Binder Mutations at a Helical Face of a Bacterial Response Regulator

The target is a response regulator from a Candidatus Competibacteraceae bacterium, possibly a single domain of the full protein. Its binding site poses a mixed chemical problem. A greasy strip formed by P18, P19, M20, A22, A23, L24, L27, M30, I114 and F115 needs nonpolar cover, while charges lie around it: acidic E15, D26, D61, D112 and E119, and basic K111. A binder must bury the strip without leaving these charges badly matched. The structures and the judgements of binding below all come from computation; none has been tested by experiment.

Target sequence: MTDSVSKLFSALVVEDQPPMRAALCDLLHMLLPAVQVLEAADGTTAHEIFARERPLLVLMDVCLPDVDGIELTHRIETMAPETLVVVVSIDSSARTRAQAMAAGAVAFIPKDRIFEELEPLLSDLNRLSKGTA

The binder is an 86-residue minibinder that meets this site mainly through its helices 2 and 3. Helix 4, rich in arginine, lies mostly outside the contact.

Starting binder sequence: MTIEEIEDALEELLEEARNGDDDGSGEELFFEFRKEFRKSADDEDKLEFLKFFFKFAVEFERNNDGPRRRRRRERRRERRRERRRR

This is the structural model for those sequences.
Amino acid sequence: MTDSVSKLFSALVVEDQPPMRAALCDLLHMLLPAVQVLEAADGTTAHEIFARERPLLVLMDVCLPDVDGIELTHRIETMAPETLVVVVSIDSSARTRAQAMAAGAVAFIPKDRIFEELEPLLSDLNRLSKGTA
Amino acid sequence: MTIEEIEDALEELLEEARNGDDDGSGEELFFEFRKEFRKSADDEDKLEFLKFFFKFAVEFERNNDGPRRRRRRERRRERRRERRRR
């Protein structure tokens, strides 16, 4: 893969709905061709993968079958403040957004806005990474 | 596939998602179409069709899992309120 010199990282997609999980992974691969994409369908699996792989980027669904994704975001950010957690949610209420940001998410994206909002966010993060090189 | 055939397939996928597909054929069709599309060599076309896949995925979630997810969120809020009340 061509991006071995600027940065190497993995991203974790935490989403229980198979079509949404597949679409998120496809988008990440297109926007970040060198990224390793890891998948979890629930919070328990996400925690285990995070503990082992320490991905730099996490796309975190709020509504998971076993845990609140906002609470898991808080746990990750407490354990690893350098981790970039982007919370994604079908519920775009101001309250849910406020809870996500308070938990330490770097961004909150409504699921029906992912395509418009994720690409610019990742481009900004990628530019900041390359700016140090 | 012609552009018209692609548009017809995409409209069919969206309609299956909107109907809350009781027999699961919409989800199966999504993954079959996605499988064929990922074999496409043109990255620009992939980006355009990925927008459609996100539309499908959002509609699928809203129509196939909404009540359970809403109820789960309500129980979480209730538990947090109870903990704060101590």
């Amino acid at each position: 893969m061509t991006d071995s010199v600027s940065k190497l990282f993995s991203a974790l997609v935490v989403e229980d709905q198979p079509p949404m999980r597949a679409a998120l992974c496809d988008l990440l691969h297109m926007l970040l061709p060198a990224v390793q994409v890891l998948e979890a369908a629930d919070g328990t699996t996400a925690h285990e993968i995070f503990a082992r792989e320490r991905p730099l980027l996490v796309l975190m669904d709020v509504c998971l079958p076993d845990v609140d994704g906002i609470e898991l975001t808080h746990r990750i950010e407490t354990m690893a403040p350098e981790t970039l957690v982007v919370v994604v949610s079908i519920d775009s209420s101001a309250r849910t957004r406020a809870q996500a940001m308070a938990a330490g998410a770097v961004a909150f994206i409504p699921k029906d806005r992912i395509f418009e909002e994720l690409e610019p966010l990742l481009s900004d993060l990628n530019r900041l990474s390359k700016g140090t090189a | 596939m012609t552009i018209e055939e692609i548009e017809d397939a995409l409209e069919e996928l969206l309609e299956e998602a909107r109907n809350g597909d009781d027999d699961g054929s919409g989800e199966e069709l999504f993954f079959e179409f996605r499988k064929e599309f990922r074999k496409s060599a043109d990255d620009e076309d992939k980006l355009e069709f990925l927008k459609f896949f996100f539309k499908f995925a959002v509609e699928f979630e809203r129509n196939n899992d909404g009540p359970r997810r809403r109820r789960r969120r309500e129980r979480r809020r209730e538990r947090r309120r109870e903990r704060r009340r101590r």

The first mutant carries R34D, R69M and E82A, and its predicted target affinity is much lower than that of the working design, which stays as it was. On helix 2, the binder's R34 touches A22 and forms a salt bridge with the target's D26; D34 instead sets one acid near another. On helix 4, R69 lies near K111, a like charge, and M69 loses even that proximity. E82 has no steady contact before or after. The pose also shifts, and A57 leaves P19 and M20. Charge repulsion at D26 is a likely contributor, though the three mutations are not separated.

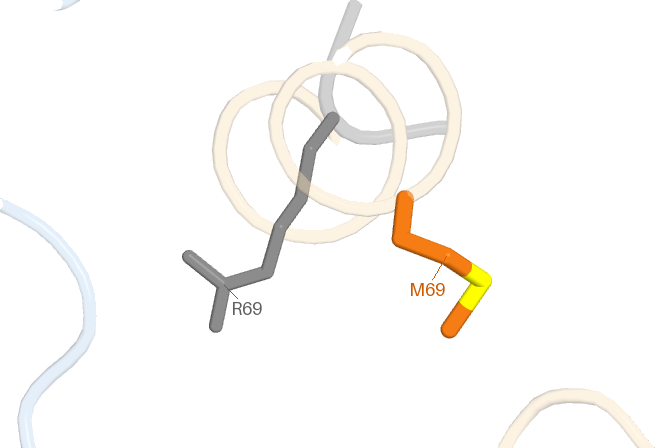
Close-up of R69M, with the old side chain in gray and the new one in orange; no target residue, which would be blue, is close enough to be drawn. In every panel, a dashed line is a polar contact in that particular model; the description keeps to bonds found in a majority of the models.

The mutant R62E, R72K, R80L is probably a worse binder, and the working design is kept. R62, near the end of helix 3, rests on I90 and pairs with D112 of the target. E62 still reaches I90 but has lost the salt bridge, and its negative charge no longer suits D112. On helix 4, K72 gives up the contact R72 made with L64, while position 80 touches nothing steadily in either form. The lost ion pair may explain much of the result, but R72K could also contribute.

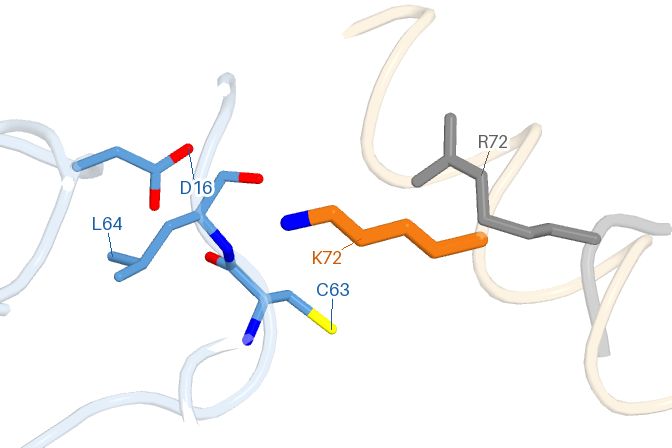
Close-up of R72K on helix 4, with target residues D16, C63 and L64.

The model suggests that E27L, L47R and R68Q together leave affinity for the target higher than before, so all three mutations enter the working design. On helix 2, L27 replaces an acid against P19, a nonpolar partner. On helix 3, R47 keeps the contact with M30, gives up the one with F115, and gains a salt bridge to E119. Position 68, on helix 4, has no steady contact either way. Better matching of grease and charge is a reasonable inference, but the gain cannot be assigned to one mutation.

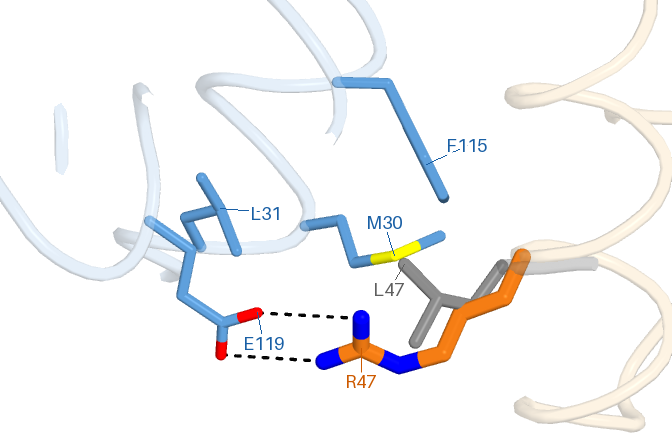
Close-up of L47R on helix 3, with target residues M30, L31, F115 and E119.

Following V58Y, the target is expected to be bound about as well as by the working design, which is therefore retained. V58 sits on helix 3 against K111 and D112. Y58 keeps both and adds I90, so the larger aromatic ring is accommodated. The extra contact brings no predicted gain, and the contacts do not show why.

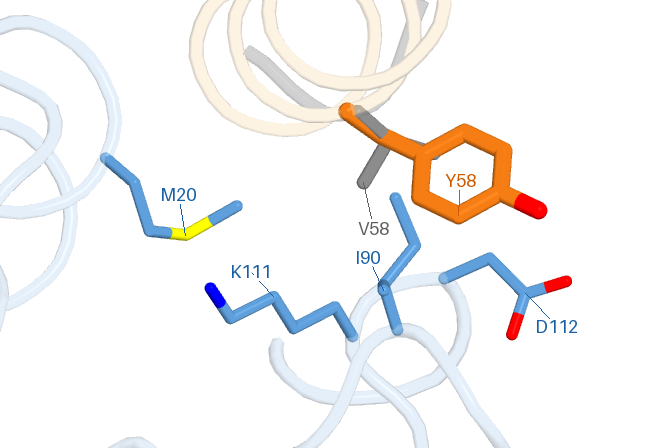
Close-up of V58Y on helix 3, with target residues M20, I90, K111 and D112.

For the mutant F54M, predicted target affinity is higher than for the working design, and the mutation is carried forward. F54 lies in the middle of helix 3, over M20, A23, L24, L27, I114 and F115. M54 loses L24 and F115 but holds the other four. Around it, the binder's F31 and F53 now reach P19 and L50 reaches A23, while F30 and F56 move off P19. A slimmer, flexible, still nonpolar side chain probably lets its neighbours settle better, since its own contacts are fewer.

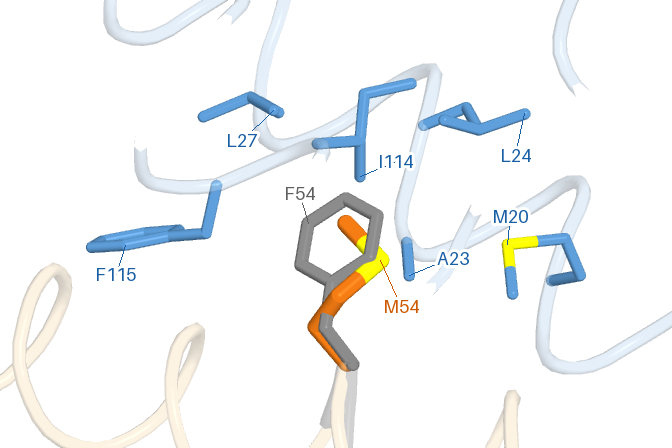
Close-up of F54M on helix 3, with target residues M20, A23, L24, L27, I114 and F115.

The mutant F60W is probably a worse binder, so F60 remains. This helix 3 residue touches P19 in both forms, and tryptophan is nonpolar enough for that partner. The changes lie elsewhere: F31 leaves P19, R47 leaves F115 and L50 leaves A23, while F30 and F56 turn to P19. The bulkier ring may disturb the surrounding packing.

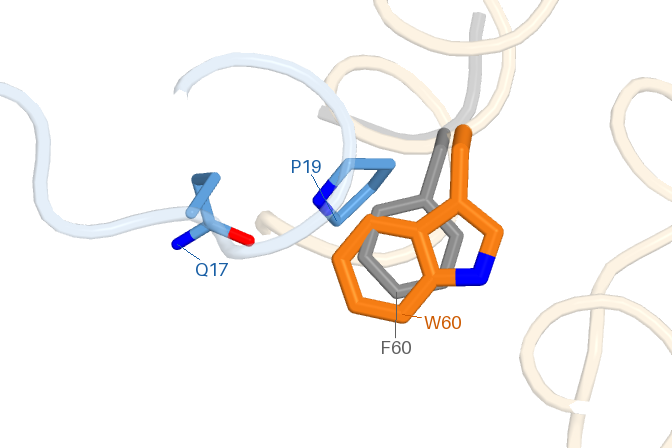
Close-up of F60W on helix 3, with target residues Q17 and P19.

The model suggests that K51R, E61D and R69M leave affinity for the target much lower than before, and none is kept. R51 holds the contact with F115 that K51 made. E61, on helix 3, sits among the target's E15, Q17, D61, I90 and K111, and forms a salt bridge with K111. The shorter aspartate keeps that bridge but loses its contact with Q17 and its closer packing against K111. M69 drops a marginal touch on Q17 and C63. The shorter acid is a plausible cause, though this mutant does not isolate it.

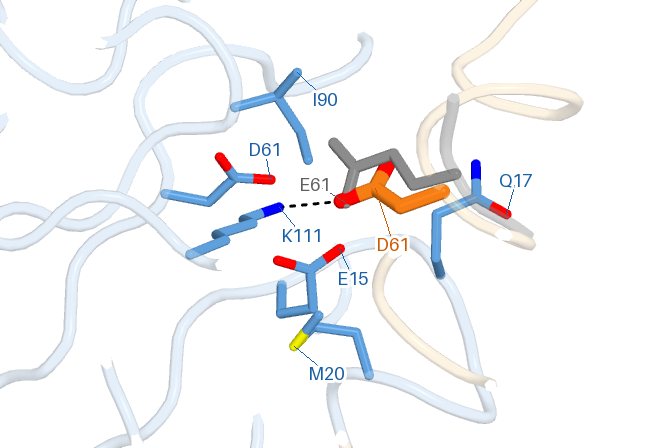
Close-up of E61D on helix 3, with target residues E15, Q17, M20, D61, I90 and K111.

Following E61D alone, the target is predicted to be bound much worse than by the working design, which is unchanged. Here the single mutation carries the whole effect. The new aspartate keeps Q17, I90 and the salt bridge with K111, losing only some packing on that lysine, and it stays close to the target's own acids, E15 and D61. Meanwhile F31 and F53 leave P19 and L50 leaves A23. Charge is unchanged, so the loss of one carbon's reach is the likely source.

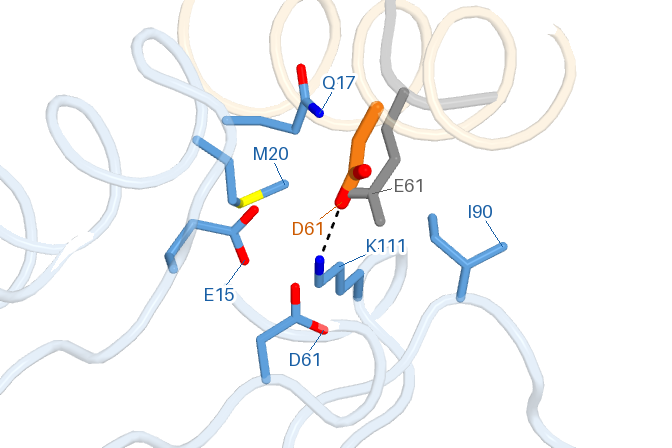
Close-up of E61D as a single mutation, with target residues E15, Q17, M20, D61, I90 and K111.

For the mutant F31I, M54Y, R69Y, predicted target affinity is much lower than for the working design, which stands. On helix 2, F31 covers P18, P19 and A22; I31 loses A22. On helix 3, Y54 gives up L27 but gains K111 and F115, along with a hydrogen bond to the backbone of K111. Y69 loses the faint contacts of R69. The extra hydrogen bond evidently does not rescue the mutant; the smaller side chain at 31 and the bulkier, more polar one at 54 may both cost affinity.

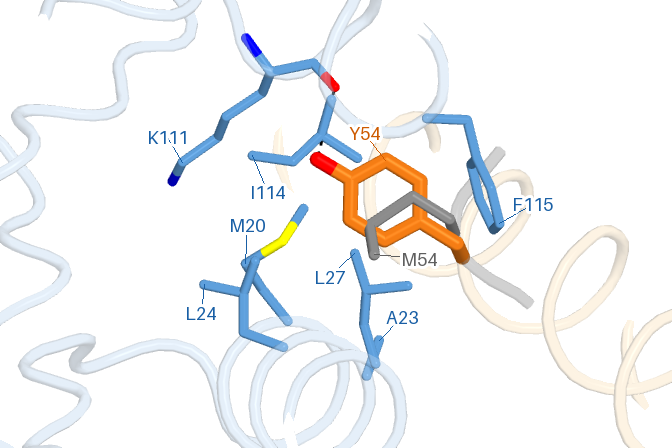
Close-up of M54Y on helix 3, with target residues M20, A23, L24, L27, K111, I114 and F115.

The mutant R34Q, F53L, A57V is probably a much worse binder, and the working design stays in place. Q34 replaces the salt bridge to D26 with a hydrogen bond, and adds contact with A22 and a hydrogen bond to its backbone. On helix 3, F53 lies over P19, A22 and A23, whereas L53 has no steady contact with the target. V57 keeps P19 and M20, as A57 did. The loss of aromatic cover at 53 is the most visible defect, but the weaker charge pairing at 34 may share the blame.

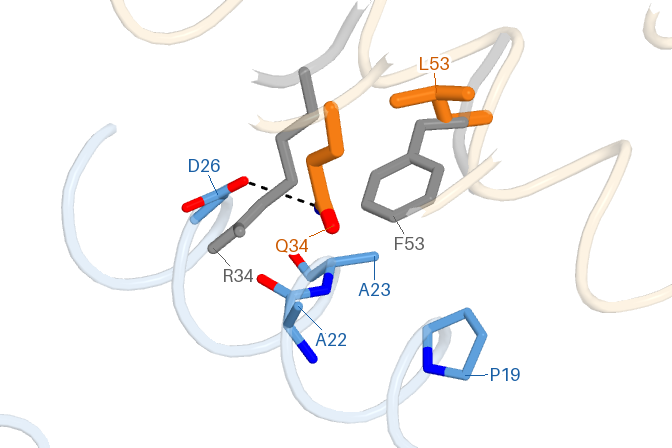
Close-up of R34Q and F53L, with target residues P19, A22, A23 and D26.

The model suggests that N64H leaves affinity for the target much lower than before, so N64 is kept. This residue, at the end of helix 3, only grazes Q17, and histidine does the same. Farther away, F31 leaves P19, R47 leaves F115 and L50 leaves A23. The direct contacts do not explain so large a predicted loss.

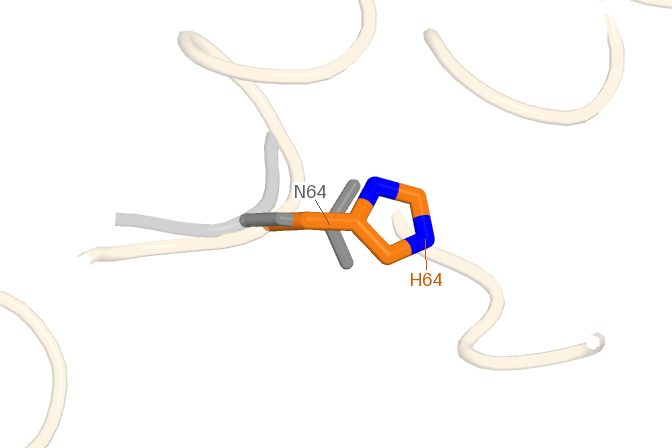
Close-up of N64H at the end of helix 3; no target residue is close enough to be drawn.

Following L50I, the target is predicted to be bound much worse than by the working design, which is retained. L50 sits centrally on helix 3, against A23, D26, L27, M30 and F115 of the target. I50 loses only A23, but F31 and F53 also come away from P19, and F53 from A22. The two side chains are equally greasy, so the likely difference is shape: isoleucine branches next to the backbone and fills the space differently.

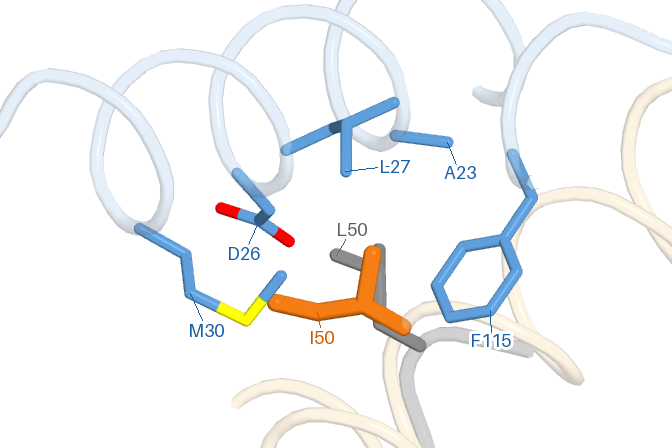
Close-up of L50I on helix 3, with target residues A23, D26, L27, M30 and F115.

For the mutant F31Q, R34E, R47G, predicted target affinity is much lower than for the working design, and nothing is carried forward. Polar Q31 has no steady contact where F31 covered P18, P19 and A22. E34 places an acid near D26 in place of a salt bridge. G47 has no side chain, so the bridge to E119 disappears and only slight contact with M30 and F115 remains. Each change removes a suitable partner, and their shares cannot be separated.

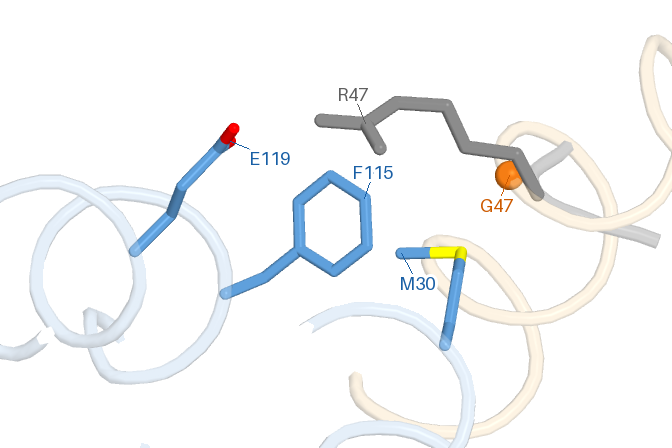
Close-up of R47G on helix 3, with target residues M30, F115 and E119.

The mutant R34D, E61D, R69M is probably a much worse binder, and the working design is unaltered. D34 again faces D26 with a like charge. The aspartate at 61 keeps Q17, I90 and the salt bridge to K111 but packs less closely on that lysine, and M69 loses its faint contacts. E61D is harmful by itself in the predictions, so it probably contributes here, with repulsion at D26 a likely addition.

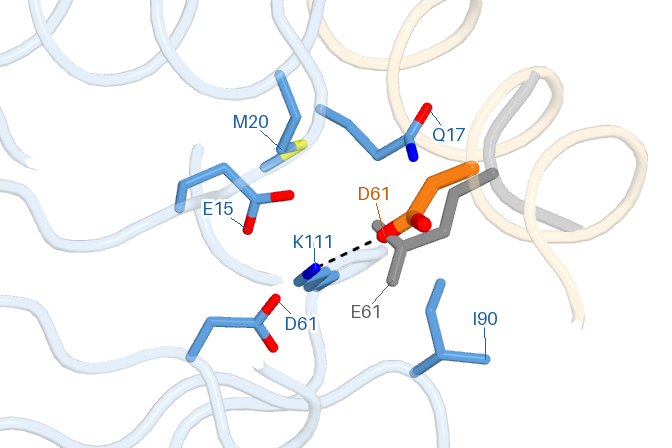
Close-up of E61D in the mutant with R34D and R69M, with target residues E15, Q17, M20, D61, I90 and K111.

The model suggests that R34D, L50F and E61D leave affinity for the target much lower than before, and the working design remains. F50 keeps A23, L27, M30 and F115 but loses D26, while D34 meets that same D26 as a like charge. The aspartate at 61 behaves much as it does alone. The larger ring at 50 may also crowd the site, as R47 loses M30 and both F31 and F53 leave P19.

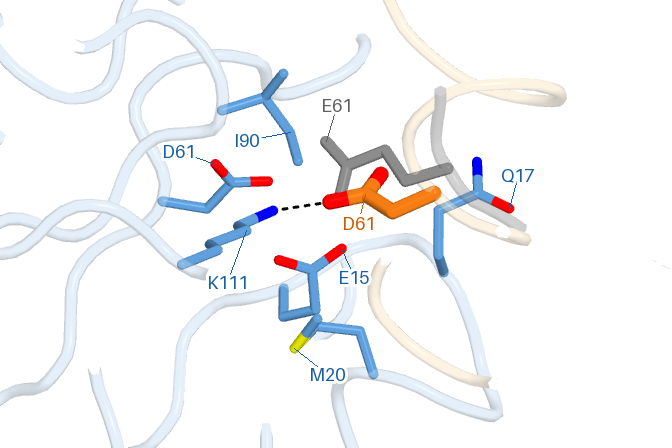
Close-up of E61D in the mutant with R34D and L50F, with target residues E15, Q17, M20, D61, I90 and K111.

Following R47F, F60Y and E61K, the target is predicted to be bound much worse than by the working design, which is kept. F47 retains M30 and F115 but cannot pair with E119. Y60 holds P19 and adds Q17. K61 forms salt bridges with the target's E15, D16 and D61, yet now sits near K111 with the same charge. Those new bridges do not save the mutant, perhaps because pairings with both K111 and E119 are lost.

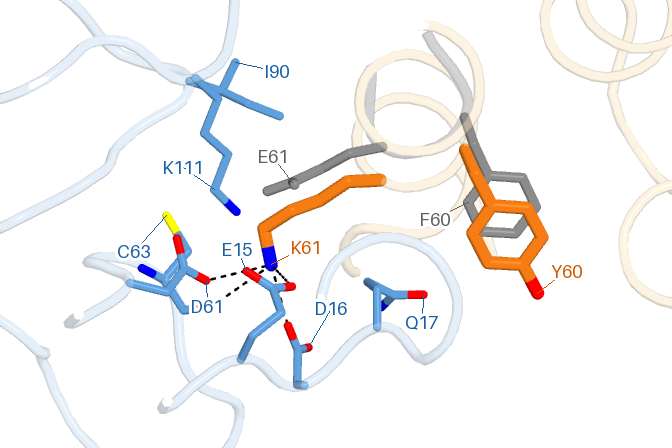
Close-up of E61K and F60Y, with target residues E15, D16, Q17, D61, C63, I90 and K111.

For the mutant F53I, N64L, R72E, predicted target affinity is much lower than for the working design, which stands. I53 keeps A23 but loses P19 and A22. L64 grazes Q17 as N64 did, and position 72 makes no steady contact in either form. The smaller, non-aromatic side chain at 53 probably matters, but a change at 64 can be costly too, so the cause stays open.

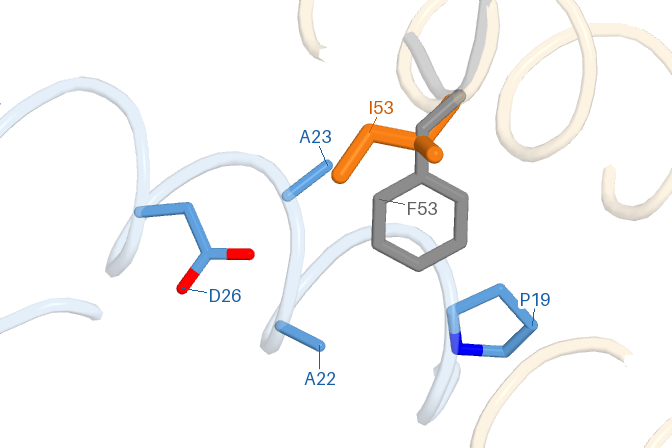
Close-up of F53I on helix 3, with target residues P19, A22, A23 and D26.

The mutant F31V, R62Y, R76M is probably a much worse binder, and none of its mutations is adopted. V31 is too short to maintain any steady contact with P18, P19 or A22, although F30 turns toward P19 and A22. Y62 still touches I90 but loses the salt bridge with D112. Position 76 makes no steady contact before or after. Lost aromatic cover and a lost ion pair are both plausible causes.

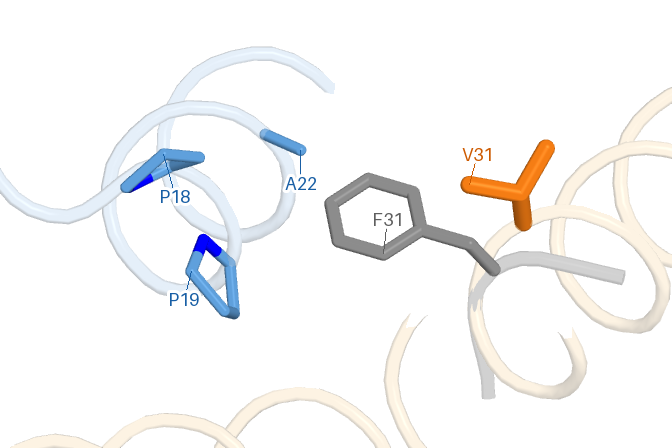
Close-up of F31V on helix 2, with target residues P18, P19 and A22.

The best design overall is thus the start with E27L, L47R, R68Q and F54M, and it is predicted to bind far better than the start.

Final binder sequence: MTIEEIEDALEELLEEARNGDDDGSGLELFFEFRKEFRKSADDEDKREFLKFFMKFAVEFERNNDGPQRRRRRERRRERRRERRRR

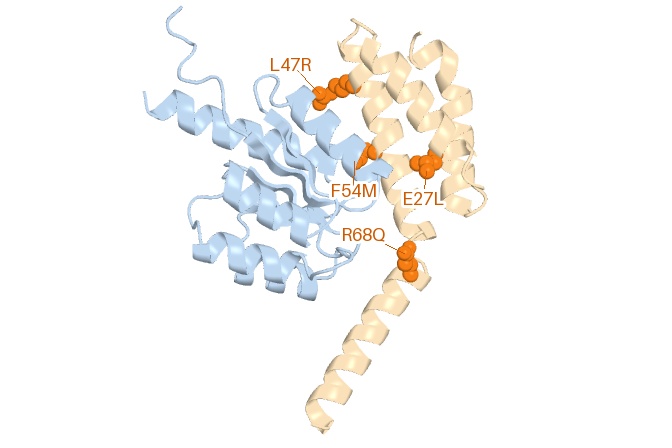
The whole final complex, with the target in pale blue, the binder in pale orange and the side chains that differ from the start as orange spheres.

Taken together, the predictions favor a binder that covers the target's greasy strip with well-fitted nonpolar side chains and meets the charges at its edge with opposite ones. The clearest evidence comes from single mutations. Position 50 wants leucine, not isoleucine; position 54 prefers methionine to phenylalanine; position 60 prefers phenylalanine to tryptophan; and position 61 wants the full length of glutamate, not aspartate. Position 64 is best left as asparagine, for reasons the contacts do not reveal, while position 58 accepts valine or tyrosine.

Other lessons rest on combined mutations and are less certain. Phenylalanine at 31 and 53 appears to suit P19 and its neighbours, since every mutant with a smaller or polar replacement there fares much worse. Leucine at 27 is compatible with P19. Arginines at 34, 47 and 62 can pair with D26, E119 and D112 respectively, and no mutant that removes one of these pairings improves the prediction. What to avoid, then, is an acid facing D26 or D112, a lysine at 61 facing K111, and any assumption that an added contact or hydrogen bond will repay a disturbed fit.